# Mutating a helical minibinder against a bacterial DUF2190 family protein

Target, a bacterial DUF2190 family protein: MSYQPGDRFTEVAGADLSTKRYHIVKLNTDGQVVLASAATDAIIGVLDNEPKQGEVAEVVTANGQGTFRVKAANATIAKDAFITTDANGKAVATTTTGNRVIGRAVRAFAANEIGEYIKANEKY

Starting binder, 63 residues: MDMTMQEFFDPVDDPFLNNLQDALREFAQNNAERLRGGSGSGRVQRAYQRLLRFYQRLRRERM

Modelled complex:
Amino acid sequence: MSYQPGDRFTEVAGADLSTKRYHIVKLNTDGQVVLASAATDAIIGVLDNEPKQGEVAEVVTANGQGTFRVKAANATIAKDAFITTDANGKAVATTTTGNRVIGRAVRAFAANEIGEYIKANEKY
Amino acid sequence: MDMTMQEFFDPVDDPFLNNLQDALREFAQNNAERLRGGSGSGRVQRAYQRLLRFYQRLRRERM
């Protein structure tokens, strides 16, 4: 293909993720997609569909041009903040070395809303 | 796959690619026996290969 919007990874959902679109995800020990639950998890991206357990999860990686969407946790996120996950796969700002990031906020995120982020092009 | 094990795990200057590299390392560590043996482990081996090929493609594009 000469053109593709965004990069996507597909793998079996290891849990019921049907209400978790735009949440941050990782792989469990069997290589199936589950919510990330700690900022030090090896995050693989953000869920972009609504799979039930055993269905195929579509995971968006912010490894391209444009803006990407993620669900904010119960706190605001400032413009330009580096974004990691909370215990429920939701976006929170981080300044802690060692926390895994998915990107940087394009504009401030309201709590509990879908916000926009871009690929982090600078060293963390 | 042309990368040596050393080159495969060398640090990259891209936070997202580092996350994928770590996911691959953790997957390999958690499933070392299944990935070496192959018996009764076909699904796990295929899942690992999908993640590995995805990472390799993205890393090559990063150049």
């Amino acid at each position: 293909m000469s053109y593709q919007p965004g990069d996507r990874f597909t793998e079996v959902a290891g849990a019921d993720l049907s209400t978790k679109r735009y949440h941050i995800v990782k792989l469990n020990t069997d290589g199936q997609v589950v919510l990330a639950s700690a900022a030090t998890d090896a995050i693989i991206g953000v869920l972009d569909n609504e799979p039930k357990q055993g269905e195929v999860a579509e995971v968006v990686t912010a490894n391209g041009q444009g803006t990407f969407r993620v669900k904010a946790a119960n706190a605001t996120i400032a413009k330009d903040a580096f974004i990691t996950t909370d215990a429920n796969g939701k976006a929170v700002a981080t300044t802690t070395t060692g926390n895994r990031v998915i990107g940087r906020a394009v504009r401030a995120f309201a709590a509990n809303e879908i916000g926009e982020y871009i690929k982090a092009n600078e060293k963390y | 796959m042309d990368m040596t094990m050393q080159e495969f795990f060398d640090p990259v200057d891209d936070p997202f690619l580092n996350n994928l590299q770590d996911a691959l390392r953790e997957f390999a560590q958690n499933n070392a026996e299944r990935l070496r043996g192959g018996s009764g482990s076909g699904r796990v081996q295929r899942a690992y290969q999908r993640l590995l090929r995805f990472y390799q493609r993205l890393r090559r594009e990063r150049m």

The site combined target strands bearing Phe9, Glu11, Leu27, Ile44 and Thr61 with loops bearing Thr29, Asp30, Asn63 and Arg100. The binder faced it mainly with helices 2 and 3.

Every structure and binding outcome here was predicted by computer, and none was measured. Each step mutated the reference, meaning the best design up to that point, and was compared with it. Mutations always refer to the binder.

## Around target Gly31

Step 1 was p.Ala47Arg, in helix 3, where the alanine only grazed target Glu11 and Gly31. The model expected binding to rise, and this design became the reference. Arg47 packed against target Glu11, Gly31 and Gln32, formed a salt bridge with Glu11 and hydrogen-bonded to the Asp30 backbone. A long, positive side chain probably suited this acidic patch by reaching partners that a methyl group could not.

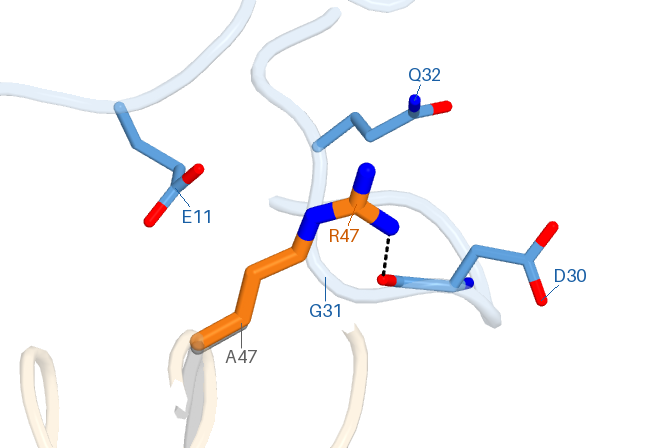
The p.Ala47Arg site with target Glu11, Asp30, Gly31 and Gln32; close-ups show the old side chain in gray, the new one in orange and target residues in blue. Here and below, any dashes link polar atoms that lie close in one sampled model; the text counts only contacts that most of the models share.

Step 2, p.Phe27Ile, replaced a helix 2 ring that lay against target Asp30 and Gly31. Per the model, it probably enhanced recognition of the target, and it was kept. Ile27 packed on target Thr29 and Gly31, while binder Asn19 moved against target Ala42 and the Ile43 backbone. The smaller, branched side chain may have let the helix settle more comfortably.

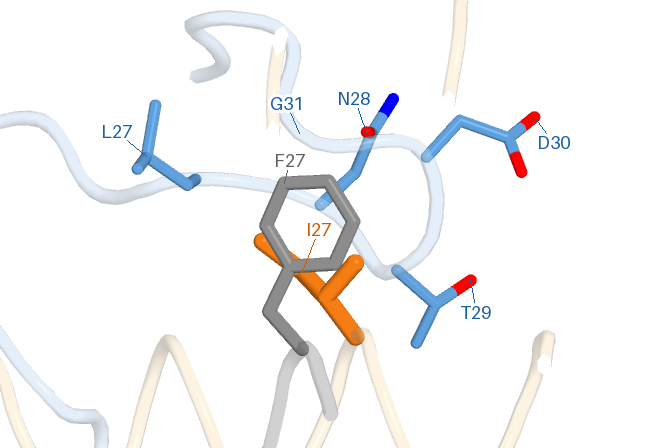
The p.Phe27Ile site with target residues Leu27 through Gly31.

## Helix 2 and its surroundings

Step 3 was p.Phe16Tyr/p.Val44Gln. Phe16, in helix 2, nestled among target Ile44, Thr61, Ala62 and Asn63, and Val44, in helix 3, touched target Asp30. Once both mutations were made, the predicted interaction was preserved, and the reference stood. Tyr16 kept the ring's contacts and hydrogen-bonded to the target Ile44 backbone, while Gln44 bonded to target Asp30 and the Thr29 backbone. These bonds may merely have repaid the cost of displacing water.

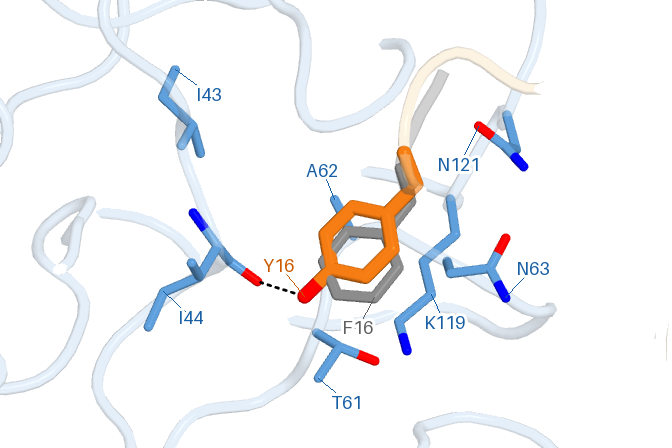
The p.Phe16Tyr site with target Ile44, Thr61, Ala62, Asn63 and their neighbours.

Step 4, p.Phe16Leu, removed the ring from that same pocket. The binder was predicted to be neither tighter nor weaker, and the mutation was not kept. Leu16 touched only target Thr61 and Asn63, but binder Leu20 now packed on target Ile44, perhaps compensating. An aromatic ring was apparently not essential.

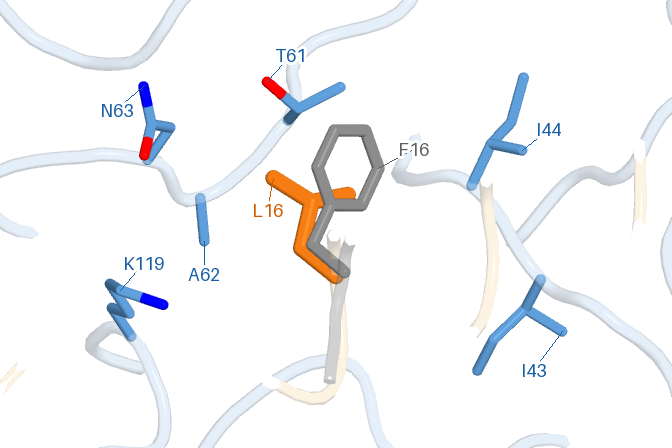
The p.Phe16Leu site with target residues including Ile44, Thr61 and Asn63.

Step 5 was p.Ile27Tyr/p.Asn30Leu. Both helix 2 residues rested on target Thr29, and Ile27 also on target Gly31. The model expected binding to fall sharply, so the pair was discarded. Leu30 still touched target Thr29, but Tyr27 shifted to target Asp30 and Gly31, and binder Asn19 lost target Ala42 and Ile43. This resembled the earlier Phe27 arrangement, suggesting that a ring fitted poorly, although the two mutations were not separated.

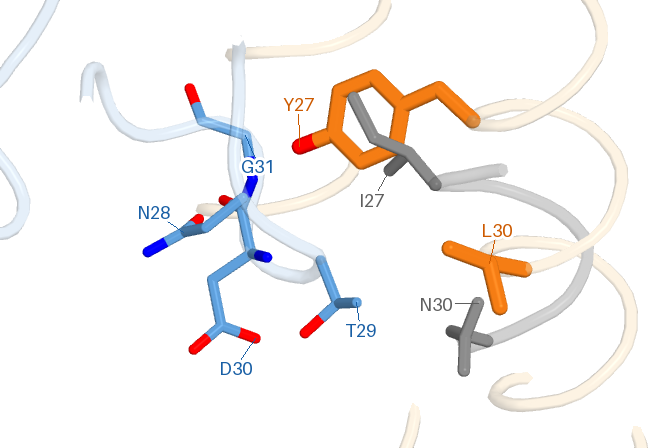
The p.Ile27Tyr/p.Asn30Leu sites with target Asn28, Thr29, Asp30 and Gly31.

Step 6, p.Asp13Lys, reversed the charge of a loop residue with no stable target contact in the reference. Per the model, it probably left recognition intact, and the reference was unchanged. Lys13 found no partner either, which would explain why the charge mattered little.

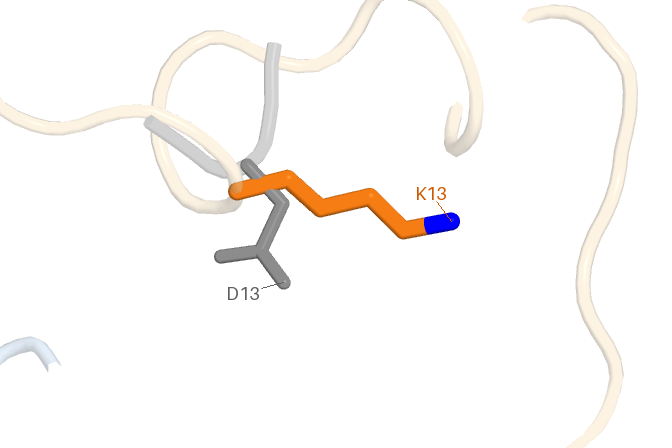
The p.Asp13Lys site, with no target residue near enough to draw.

## Helix 3 and the target strands

Step 7 was p.Leu51Arg/p.Glu61Gln, both in helix 3. Leu51 packed on target Phe9 and Leu27, whereas Glu61 had no lasting contact. Once these were made, the predicted interaction was severely undermined, and they were dropped. The model could not place the binder with confidence, so no new contacts could be read. Forcing a charge onto a hydrophobic patch was the likeliest cause, though Arg51 was not tried alone.

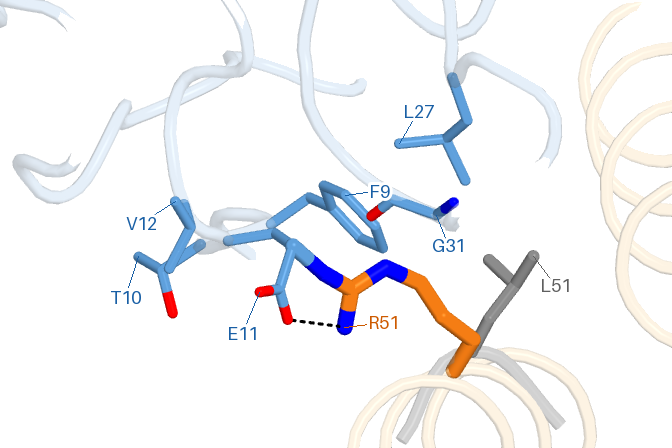
The p.Leu51Arg site with target residues including Phe9, Glu11 and Leu27.

Step 8 was p.Leu20Ala/p.Arg57Leu. Leu20, in helix 2, brushed target Ile44, and Arg57, in helix 3, had no steady partner. The binder became weaker in the prediction, and the reference stood. Ala20 no longer reached the target, and Leu57 only skimmed target Pro5. Lost hydrophobic bulk at position 20 may have contributed, but such marginal contacts did not settle the cause.

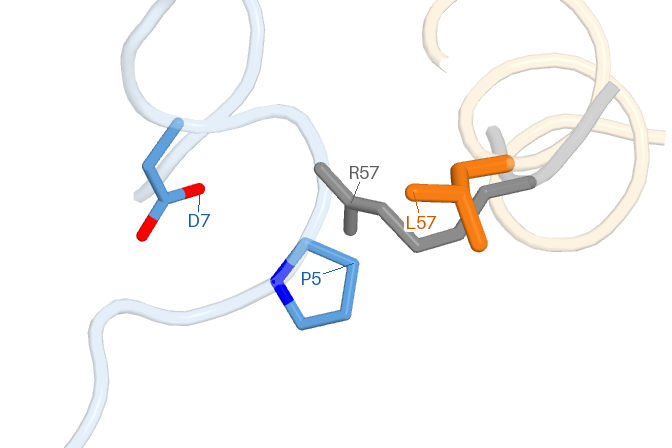
The p.Arg57Leu site with target Pro5 and Asp7.

Step 9 was p.Ile27Phe/p.Arg47Leu. Ile27 lay on target Thr29 and Gly31, while Arg47 touched target Glu11, Gly31 and Gln32 and bonded to the Asp30 backbone. The model expected binding to fall steeply, and neither mutation was kept. Phe27 lost target Thr29, and binder Asn19 again left target Ala42 and Ile43. Leu47 packed on target Phe9, Glu11 and Gly31 but offered neither charge nor a side-chain hydrogen bond. Steps 1 and 2 suggested that both mutations contributed.

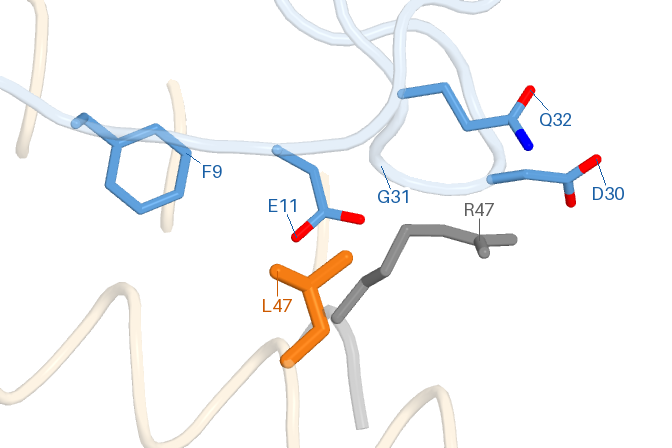
The p.Arg47Leu site with target Phe9, Glu11, Asp30, Gly31 and Gln32.

Step 10, p.Arg34Gln/p.Arg50Lys, altered salt bridges from helix 2 to target Asp30 and from helix 3 to target Glu11, respectively. Per the model, recognition probably stayed intact, and the reference remained. Gln34 lost its partner, while Lys50 kept the bridge and hydrogen-bonded to the target Thr10 backbone. Either the Asp30 bridge was worth little or the changes offset each other.

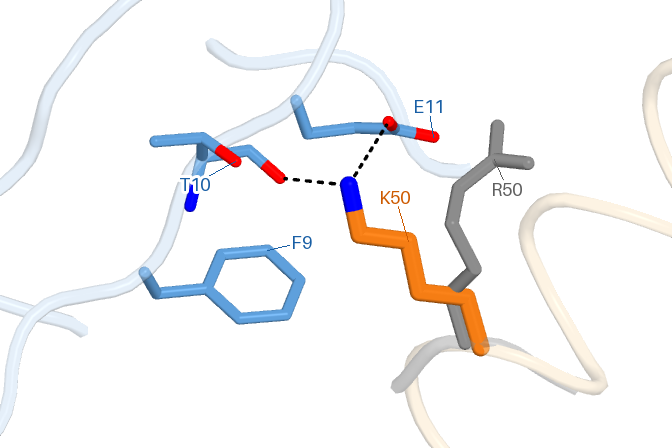
The p.Arg50Lys site with target Phe9, Thr10 and Glu11.

## The periphery and core of the interface

Step 11 was p.Phe9Met/p.Gly37Arg, in helices 1 and 2, where neither residue was in steady touch with the target. Once both were made, the predicted interaction was strengthened, giving a new reference. Neither new side chain engaged the target, but binder Asn30 gained hydrogen bonds to target Asp30 and the Thr29 backbone, the latter replacing one from binder Asn31. The effect was presumably indirect, perhaps through the binder's fold, since arginine favors a helix more than glycine does. Neither mutation could be credited alone.

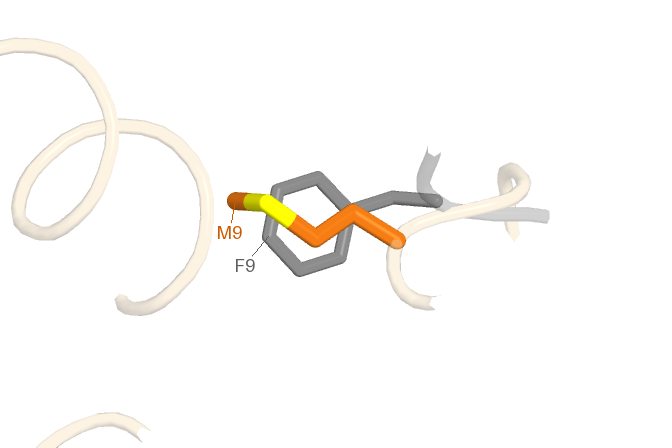
The p.Phe9Met site, with no target residue close enough to show.

Step 12, p.Asn30Ala, removed the helix 2 amide that bonded to target Thr29 and Asp30 and packed on Thr29. The binder was predicted to be neither tighter nor weaker, and the reference kept Asn30. Ala30 retained only the packing. The hydrogen bonds therefore seemed dispensable and were unlikely to explain the previous step.

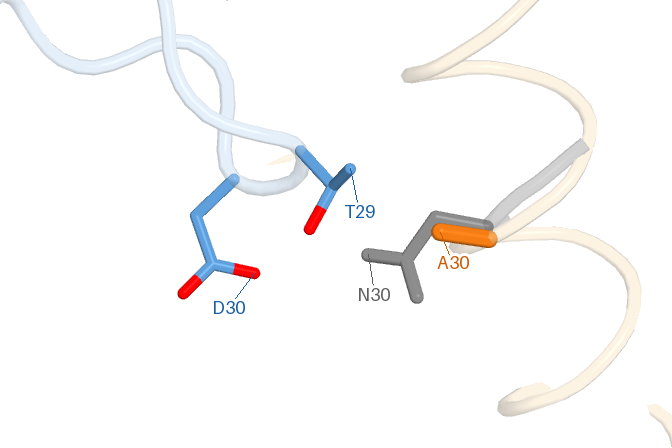
The p.Asn30Ala site with target Thr29 and Asp30.

Step 13, p.Leu51Ala, shortened the helix 3 side chain covering target Phe9 and Leu27. The model expected binding to fall, and Leu51 was retained. Ala51 still touched target Phe9 but could not reach target Leu27. Together with step 7, this suggested that the patch needed a side chain both sizeable and nonpolar.

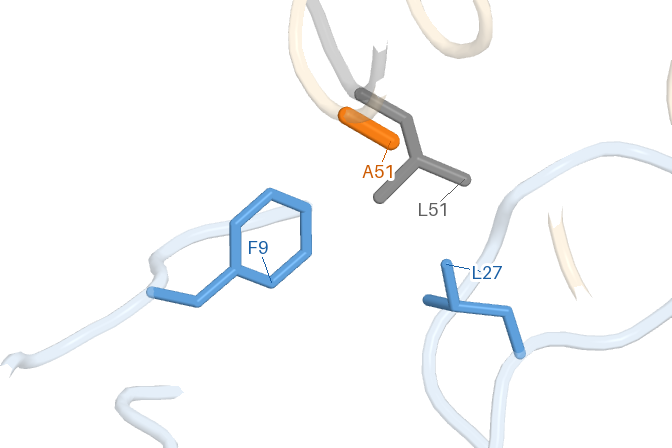
The p.Leu51Ala site with target Phe9 and Leu27.

Step 14 was p.Phe8Leu/p.Asp10Gln, in helix 1 and the following loop, neither residue having a stable target contact. Per the model, the pair probably enhanced recognition, and it was carried forward. Both new residues also stayed off the target, while binder Asp14 gained a hydrogen bond to target Asn121. The loop may have been repositioned, but the contacts explained little.

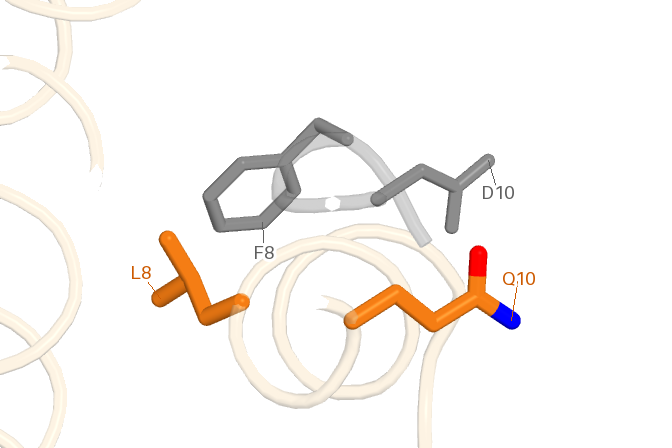
The p.Phe8Leu/p.Asp10Gln sites, with the old binder overlaid on the new pose and no target residue near enough to draw.

## The start of helix 2

Step 15 was p.Pro15His/p.Asn19Glu. Pro15 lay against target Asn121, Glu122 and Lys123, while Asn19 touched target Ala42 and hydrogen-bonded to target Arg100 and the Ile43 backbone. Once these mutations were made, the predicted interaction was undermined, so they were dropped. His15 kept the same neighbours, and Glu19 even formed a salt bridge with target Arg100. The contacts did not explain the loss; proline's rigidity may have been missed, or the new charge may have been costly to bury.

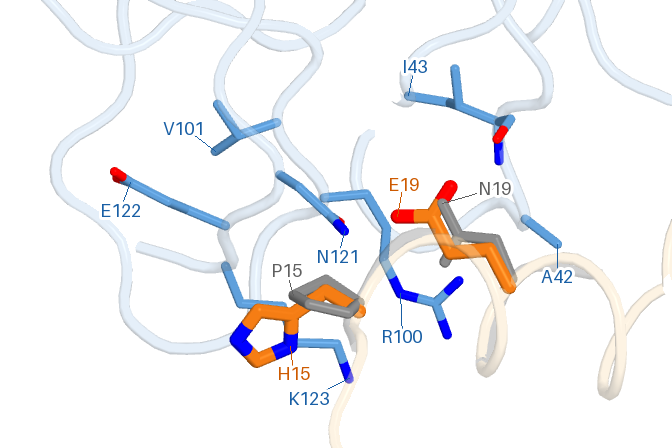
The p.Pro15His/p.Asn19Glu sites with target residues including Ala42, Ile43, Arg100 and Asn121 through Lys123.

Step 16 was p.Phe16Met. The ring packed on target Ile44, Thr61, Ala62 and Asn63, and the residue's backbone bonded to target Asn121. With methionine introduced, the binder was predicted to be weaker, and the reference stood. Met16 held only target Ile44 and Thr61, and binder Asp14 and Pro15 also lost target Asn121. Tyrosine and leucine, tolerated in an earlier reference, had both kept target Asn63, so the flexible, unbranched methionine may have filled the pocket less well.

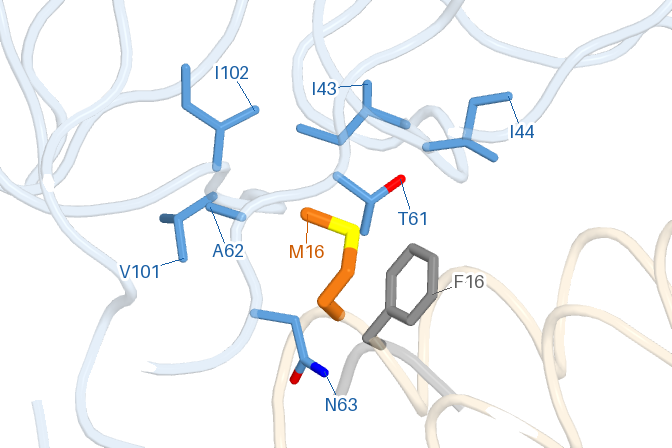
The p.Phe16Met site with target Ile44, Thr61, Ala62, Asn63 and nearby residues.

Step 17, p.Asp2Asn/p.Phe16Met, paired the same pocket mutation with one at an N-terminal loop residue lacking steady target contact. The model expected binding to fall, and the pair was set aside. Asn2 found no partner, and the contacts changed as in step 16, so Met16 probably accounted for the loss.

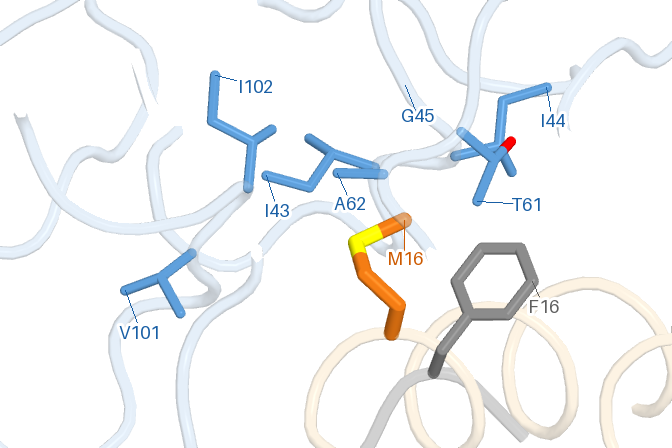
The p.Phe16Met site with target residues including Ile44, Gly45, Thr61 and Ala62.

## What the target wants from a binder

The best design came from step 14 and carried p.Phe8Leu/p.Phe9Met/p.Asp10Gln/p.Phe27Ile/p.Gly37Arg/p.Ala47Arg. Its interface was confidently modelled, and its predicted binding was far better than that of the starting binder.

Final binder: MDMTMQELMQPVDDPFLNNLQDALREIAQNNAERLRRGSGSGRVQRRYQRLLRFYQRLRRERM

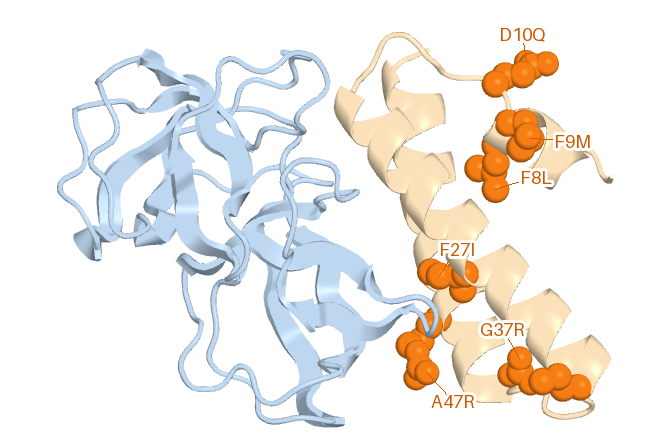
The whole final complex, with the target in pale blue, the binder in pale orange and side chains that differ from the start as orange spheres.

The predictions favored two hydrophobic anchors on the binder. One was Leu51 on target Phe9 and Leu27, flanked by binder Phe54, which was never varied. The other was Phe16 in the pocket around target Thr61 and Asn63, where leucine and tyrosine also appeared acceptable. They further favored compact, branched Ile27 against target Thr29 and Gly31, and long, positive Arg47 beside target Glu11, with either arginine or lysine at binder position 50.

Binder Pro15 and Asn19 were best left together, and positions 13 and 30 looked permissive. The paired mutations at binder positions 9 and 37, and at 8 and 10, improved predicted binding without steady contacts of their own. The predictions argued against a ring at binder position 27, methionine at 16, and alanine or, less certainly, a charge at 51. Extra hydrogen bonds and salt bridges did not reliably improve predicted binding.